# Fitting a nanobody to a Knr4/Smi1-like protein

The target is a Knr4/Smi1-like domain-containing protein from Chryseobacterium, possibly a single domain of it. The site is built mostly from helices and loops, where acidic side chains lie among aromatic rings and a few arginines.

Target sequence: MDIPKDLAEFLYWVKERTEKIWSIEDDNYPKGFYGAKWQPLSEEQIVQIEQKYAVSFTPEHKEFLKILHATDKKEIVEYEDEGELVTEECIFFYNWLEHEKEIREVMKEPYEWMFSDIESVNKVWLRSWGIKPKSLEKRREIFNRWFSYVPALLPLAGTRFIVSNNHLRWRPVLSVRGSDIVIMGWDFRAYLLEEIRDHLDIYVSVFDEEYQMFYP

Starting nanobody: QVQLVESVGGLVQPGDSLRLSCAASGPKRRLSSYAWFRQVPGKEREFVSHIGAFGSKYYADSVEGRFTISRDSAKRTVYLQMNTLAPEDTAAYYCAAREFSAFSSSPGNYFDSWGQGTLVTVSS

The two are predicted to dock like this:
């Protein structure tokens, strides 16, 4: 299968393929996505969102927002918990028009959870921060100074963030859970291809040591 | 844990056909895809075919046009129809299955469950 390498062509391919798959009712995937459609943003809406949140989207993030952005349906997740079936609705990708509360909360999480790791069981303290002060106020001061140099992180979905700094040549997608940081993709195309592969109905893994189907 | 059980393989002649099946049992989990792999003793496991939840099919070059993958969702079963068998198709055949995930959780093994394998011998 030839998957487009150009980002815009790839995003349109994702749109067509996912919406076609989601138009098919099938017992093998979550029913929550039956009939789902992507809800792209206009250029004007993106500018208004940048102003509202005081953020600046990278070019690749803007392409995603203009072509895909978010779906009009949430994922329905079902699992057993102590013998009972539990059903939950989970936000797929964050909707910058509809999920303001969730977006503002998740944007604070890298700061808040990293600082919690400093003060909790994990006892995180970097060598470059010097000797750990006894005062909470002084520890926060040192952390705040350090954190002010961390590149902006803008949310995509769950705990996934785009490194949002146009001065960096490579801007990976990261999972950030406090001090636990994992690269989810070296670029946006690789990230999205891996992250939503089941919605694309494809056999792909960039990290499968036994078999490699795709090159980013 | 979902368990996968392949059908009994067999000993066949060159040019013959054989159909393998692989049935999922155990917990009623949603399976997004199935695959077949094969392995000759002393060699690395080789991809044969893959079928997605929505019918997308992929084949290794060595079997394309001769082998056909299919699935029956009601029976939770995947099939491999092997036509025009040749001695180089002699191997242990394994089925594998992947559970549906809305978001990938981490890098690692693509398939969650593997069968124990079934031997197909094509006589020379």
């Amino acid at each position: 299968m030839d998957i487009p390498k150009d980002l815009a062509e790839f995003l349109y391919w994702v749109k067509e393929r996912t919406e076609k798959i989601w138009s098919i009712e099938d017992d093998n995937y979550p029913k929550g996505f039956y009939g789902a459609k992507w809800q792209p943003l206009s250029e004007e809406q993106i500018v208004q969102i940048e102003q509202k949140y005081a953020v600046s989207f990278t070019p690749e993030h803007k392409e995603f927002l203009k072509i895909l952005h978010a779906t009009d349906k949430k994922e329905i997740v079902e699992y057993e918990d102590e013998g009972e079936l539990v059903t939950e609705e989970c936000i797929f990708f964050y909707n910058w028009l509809e999920h303001e509360k969730e977006i503002r909360e998740v944007m604070k999480e890298p700061y808040e959870w990293m600082f919690s790791d400093i003060e909790s069981v994990n006892k995180v303290w970097l060598r470059s921060w010097g000797i750990k002060p006894k005062s909470l106020e002084k520890r926060r001061e040192i952390f705040n100074r350090w954190f002010s140099y961390v590149p902006a992180l803008l949310p995509l979905a769950g705990t996934r963030f785009i490194v949002s700094n146009n001065h960096l040549r490579w801007r990976p997608v990261l999972s950030v859970r406090g001090s636990d940081i994992v690269i989810m993709g070296w670029d946006f195309r690789a990230y999205l291809l891996e992250e939503i592969r089941d919605h694309l109905d494809i056999y792909v893994s960039v990290f499968d040591e036994e078999y490699q189907m795709f090159y980013p | 844990q979902v368990q996968l059980v392949e059908s009994v393989g067999g000993l066949v002649q060159p040019g013959d056909s054989l159909r393998l099946s692989c049935a999922a049992s155990g917990p009623k989990r949603r399976l997004s895809s199935y695959a077949w792999f094969r392995q000759v003793p002393g060699k690395e496991r080789e991809f044969v075919s893959h079928i997605g939840a929505f019918g997308s099919k992929y084949y290794a070059d060595s079997v394309e046009g001769r082998f056909t993958i299919s699935r029956d969702s009601a029976k939770r079963t995947v099939y491999l129809q092997m036509n025009t068998l040749a001695p180089e198709d002699t191997a242990a055949y394994y089925c594998a299955a992947r559970e549906f995930s809305a978001f990938s959780s981490s890098p690692g093994n693509y398939f969650d469950s593997w069968g124990q394998g079934t031997l197909v011998t094509v006589s020379s």

Numbering runs sequentially along each chain and follows no antibody scheme. Every structure and binding outcome here comes from prediction, and none from measurement. Each variant is made from the working design, the best so far, and compared with it.

## CDR2 and CDR3 along the site

Once H50M/A53L/F54Q/Y58L is made, the binder is predicted to grip the target more loosely than the starting design does. In CDR2, His50 rests on target Tyr203, Tyr58 on target Ile202, and Phe54 on a patch including target Ile21 and Tyr29, while the Ala53 backbone hydrogen-bonds to target Asp201. Removing three rings together may cost packing, but the variant has no reliable pose to confirm this, and it is dropped.

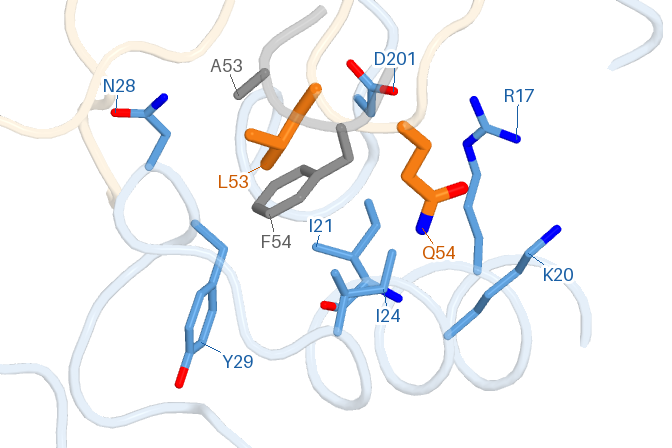
F54Q and A53L near target Ile21, Tyr29 and Asp201, with old side chains gray, new ones orange and target residues blue. Each close-up shows one of several predicted models, with close polar atoms joined by dashes; the description keeps to bonds found in a majority of the models.

Our model suggests that P107L hinders recognition of the target. Pro107 of CDR3 lies against target Phe207, and the leucine variant cannot be placed with confidence. Since this mutation comes alone, proline itself appears useful, perhaps because its ring restrains the loop. It stays.

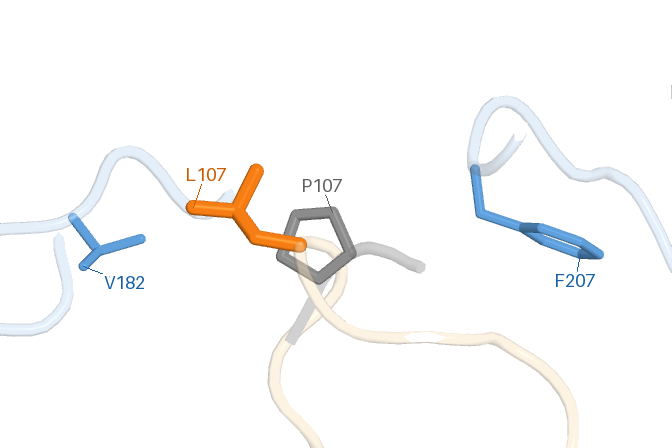
P107L beside target Val182 and Phe207.

Once A53G/S56K/G108A/N109I is introduced, the modelled interaction weakens greatly. Binder Ser56 hydrogen-bonds to target Arg17 and Asp201, whereas Gly108 and Asn109 in CDR3 only graze the target. Lysine may be too long for the serine's place, and glycine at 53 may loosen CDR2. No dependable pose tests either idea, and the variant is set aside.

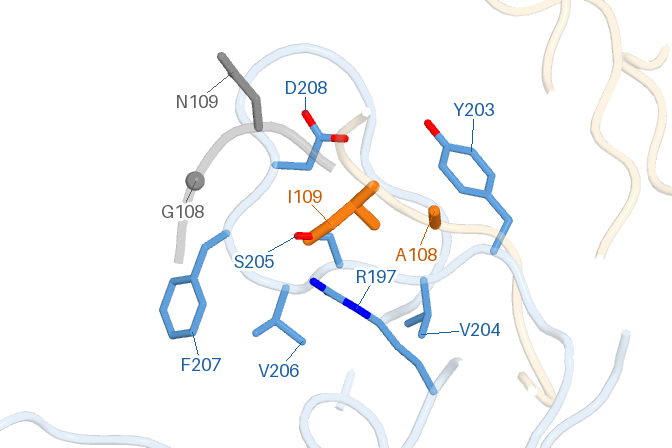
N109I and G108A, laid onto the earlier pose, near target Tyr203, Phe207 and Asp208.

Here is the prediction for A53D/F100E: binding is sharply down. Phe100 of CDR3 packs against target Tyr29, Pro30, Asp198 and His199, and binder Ala53 sits by target Asp201. Both mutations bring negative charge toward aspartates, so repulsion and lost ring packing are plausible causes, although the new geometry is uncertain. Neither is kept.

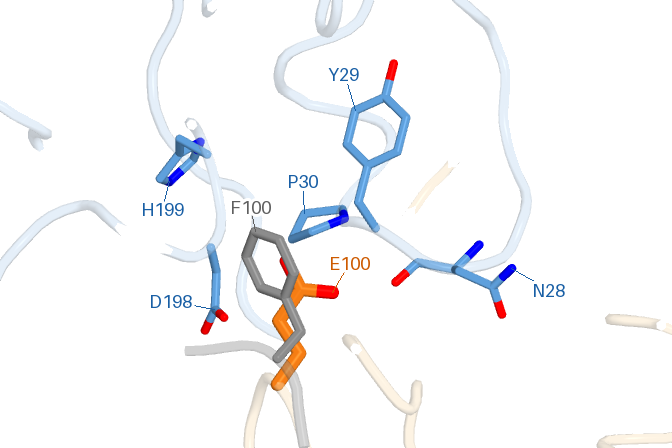
F100E, laid onto the earlier pose, among target Tyr29, Pro30, Asp198 and His199.

Our model estimates that G52P/S56R/A102Y/F103L greatly diminishes binding. In CDR3, Ala102 meets target Glu75, and Phe103 nestles among target Phe92, Phe93, Ala157, Glu195 and Ile196. Tyrosine could crowd this area, while in CDR2 proline could distort the backbone and arginine disrupt the bonds to target Asp201. Without a trustworthy pose these effects cannot be separated, and the starting design stands.

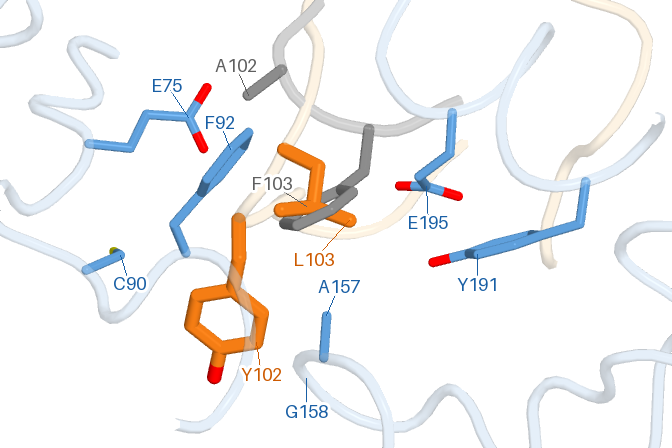
F103L and A102Y near target Glu75, Phe92, Ala157 and Glu195.

Consider F103Y/S104G. Relative to the working design, predicted affinity is lowered. Tyrosine adds a hydroxyl to a ring in largely nonpolar surroundings, and glycine may loosen the stretch where binder Ser104 makes backbone hydrogen bonds to target Arg160 and Glu195. The new contacts are unresolved, and both mutations are discarded.

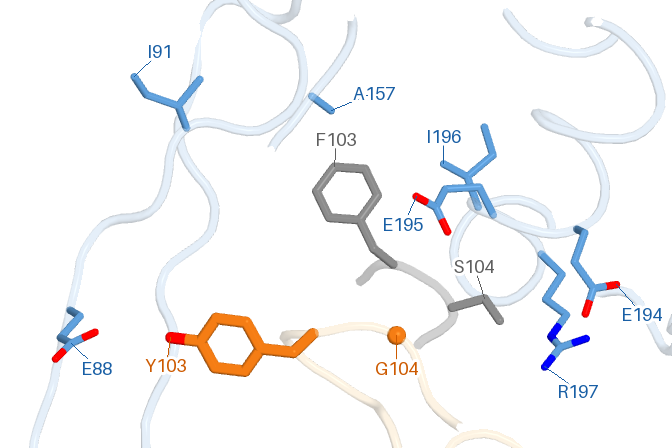
F103Y and S104G, laid onto the earlier pose, near target Ala157, Glu195 and Ile196.

## Around target Arg197, Asp198 and Asp201

With F54G/Y110E, the binder is expected to grip the target more tightly than the working design does. Binder Tyr110 packs against target Arg197 and Tyr203; glutamate instead forms a salt bridge with Arg197 and a hydrogen bond to target Ser205. Binder Gly54 gives up the ring's packing but keeps the backbone bond to target Asp201, and neighbouring Ala53 now reaches target Tyr29. Charge pairing is an attractive explanation, though either mutation could contribute. This variant becomes the working design.

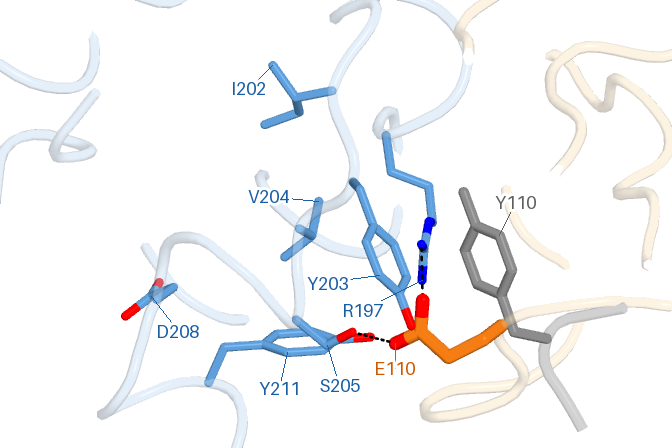
Y110E with target Arg197, Tyr203 and Ser205.

Our model suggests that A53V/F103V severely hinders recognition. Valine adds bulk where binder Ala53 meets target Tyr29, and at 103 it is probably too short to reach target Phe92 and Glu195 as phenylalanine does. No convincing pose emerges to divide the blame, and the pair is dropped.

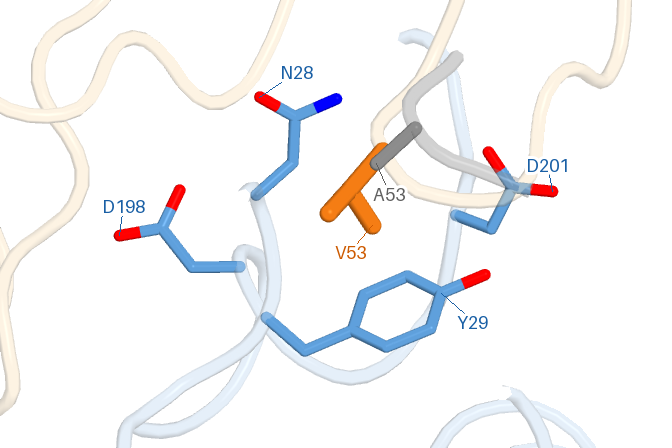
A53V near target Asn28, Tyr29 and Asp201.

Once S101R is introduced, the computed interaction strengthens. This CDR3 residue bonds to target Asp198 through its backbone both before and after, so the contacts do not explain the gain. A positive charge may simply suit the acidic neighbourhood. Arg101 is carried forward.

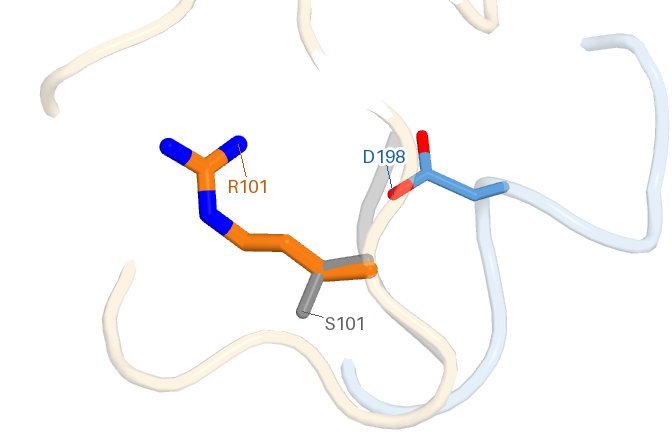
S101R beside target Asp198.

The call for E110S is that predicted binding is far down. Binder Glu110 pairs with target Arg197 and leans on Tyr203, whereas the short, neutral serine hardly reaches the arginine. Contacts also shift elsewhere, with binder Ser32 losing target Asp198 and Gly108 gaining a backbone bond to target Glu194. This single mutation suggests that glutamate's reach, charge or both matter, and Glu110 stays.

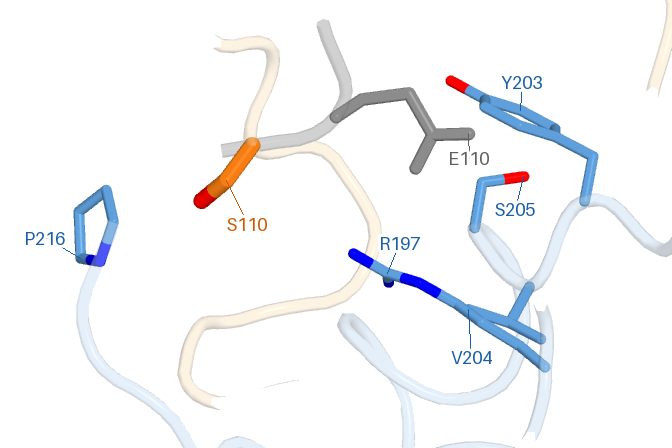
E110S with target Arg197, Tyr203 and Ser205.

## The target's Asn28 loop and Phe92 patch

Our model estimates that R29V/L31I/S32G/A53I boosts binding. Binder Ile53 retains the backbone bond to target Asp201 and adds packing against target Ile21, Asn28 and Tyr29, partly covering the surface once occupied by binder Phe54. In CDR1, Ile31 gains a backbone bond to target Asn28, Val29 only brushes that residue, and Gly32 gives up the serine's bond to target Asp198. The added contacts plausibly outweigh that loss, but no mutation is isolated. All four enter the working design.

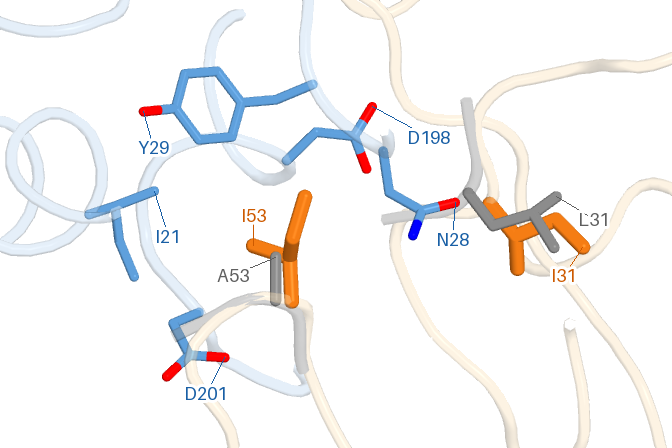
A53I and L31I near target Ile21, Asn28, Tyr29 and Asp201.

Consider R30I/H50W/A102S/F103R. Predicted affinity is neither clearly raised nor lowered. Binder Ile30 still packs on the target's Asn28 loop but loses a hydrogen bond to the Tyr29 backbone. Binder Trp50 spreads from target Tyr203 onto Asp201 and Ile202, and Ser102 adds a hydrogen bond to target Glu75.

Binder Arg103 loses the phenylalanine's contacts with target Phe93 and Ala157, but forms a salt bridge with Glu195 and bonds to the backbone of Ile91 and Phe92. This patch apparently accepts a long cation, at least alongside these other mutations. With no net gain, the working design is unchanged.

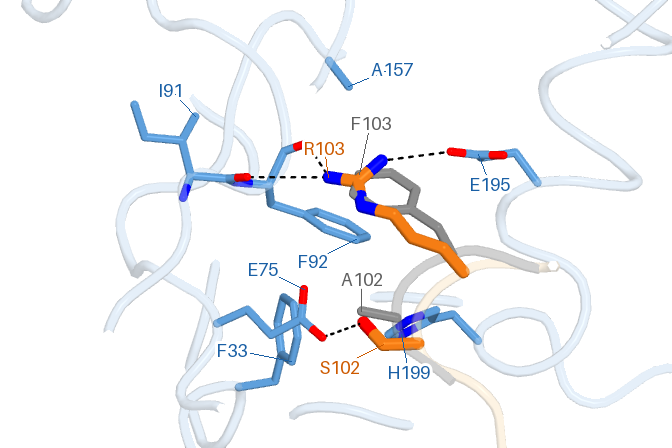
F103R and A102S among target Glu75, Ile91, Phe92 and Glu195.

## CDR3 and its neighbouring loops

Once H50D/G52F/F100E/P107L is made, the binder is predicted to hold the target far more loosely. Acids replace the binder rings that rest on target Tyr203 and around target Asp198, and phenylalanine adds bulk beside target Asp201. Binder Pro107, now against target Glu194 and Tyr215, takes a mutation that was unfavorable alone. Any of these could contribute, and the variant, which has no reliable pose, is dropped.

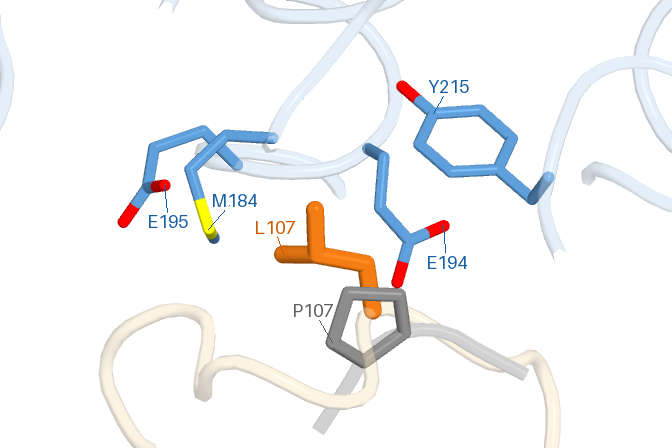
P107L, laid onto the earlier pose, near target Glu194 and Tyr215.

Our model suggests that S33A/S106T has little effect on recognition. Both positions are peripheral: binder Ala33 just reaches target Asp198, and Thr106 loses the serine's faint contact with target Glu194. Elsewhere, binder Ser104 gains bonds to the target backbone, while Arg101 loses its bond to target Asp198 and Glu110 its salt bridge to target Arg197. That bridge alone may therefore not explain the value of glutamate. Neither mutation is kept.

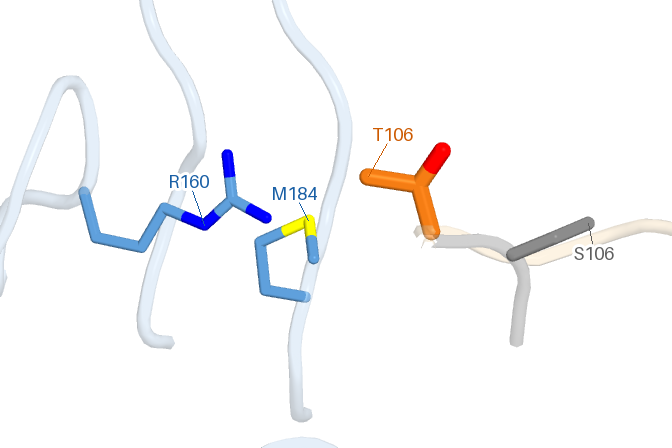
S106T near target Arg160 and Met184.

Once R30G/I31P/F100Y/P107R is introduced, the predicted interaction weakens. Binder Gly30 loses the arginine's hold on target Asn28, Tyr29 and Pro30, although Pro31 takes over packing there. Binder Tyr100 gains a hydrogen bond to target His199 but leaves Tyr29, and Arg107 finds no steady partner in place of the proline's. Binder Ile53 also slips off target Ile21. The scattered losses in packing probably outweigh the gains, and the variant is set aside.

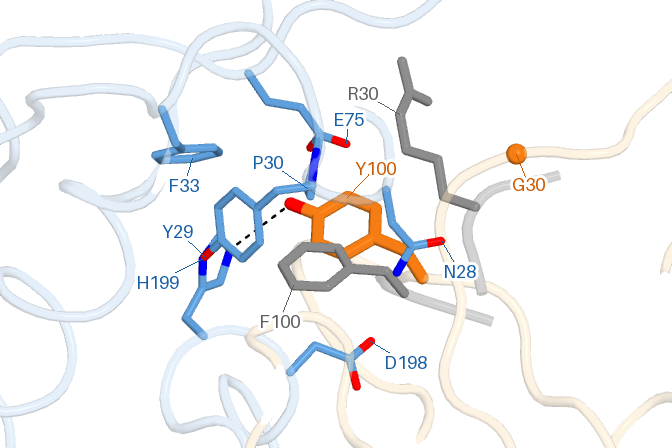
F100Y and R30G near target Asn28, Tyr29, Pro30 and His199.

## The interface as a whole

The best design carries R29V/L31I/S32G/A53I/F54G/S101R/Y110E. It is predicted to bind far better than the start, with moderate confidence in the modelled interface.

Final nanobody: QVQLVESVGGLVQPGDSLRLSCAASGPKVRIGSYAWFRQVPGKEREFVSHIGIGGSKYYADSVEGRFTISRDSAKRTVYLQMNTLAPEDTAAYYCAAREFRAFSSSPGNEFDSWGQGTLVTVSS

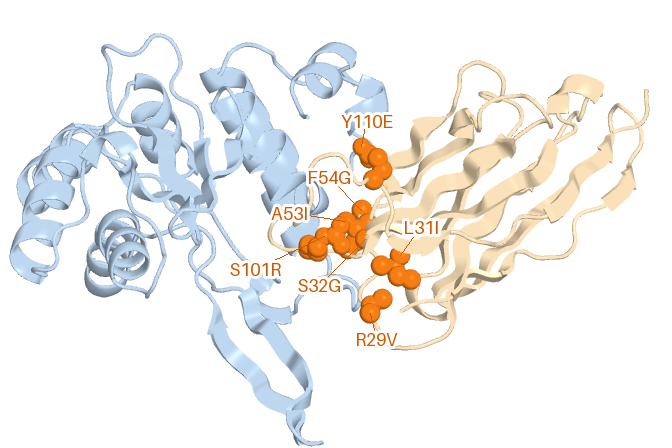
The final complex, with the target pale blue, the binder pale orange and side chains that differ from the start as orange spheres.

The predictions favor a CDR3 that combines packing with well-placed charges. Single mutations give the clearest evidence: glutamate over serine at binder position 110, facing target Arg197; arginine over serine at 101, near target Asp198; and proline over leucine at 107. Combined mutations support keeping binder Phe100 against target Tyr29 and Pro30, and Ser104 against target Glu195. Binder position 103 appears to suit phenylalanine, or an arginine that reaches Glu195, while variants with leucine, valine or tyrosine there all fare worse.

In CDR2, the favored arrangement is Ile53, Gly54 and Ser56, all hydrogen-bonded to target Asp201, with the isoleucine also covering target Ile21 and Tyr29. Binder rings at 47, 50, 58 and 111 surround target Tyr203, and Arg30 and Ile31 of CDR1 hold the target's Asn28 loop.

The predictions argue against acids at binder positions 50, 53 and 100, long cations at 56, and proline or phenylalanine at 52, although each appears only with other mutations. They favor choosing each charge for its immediate neighbours on the target while preserving the packing and backbone bonds around it.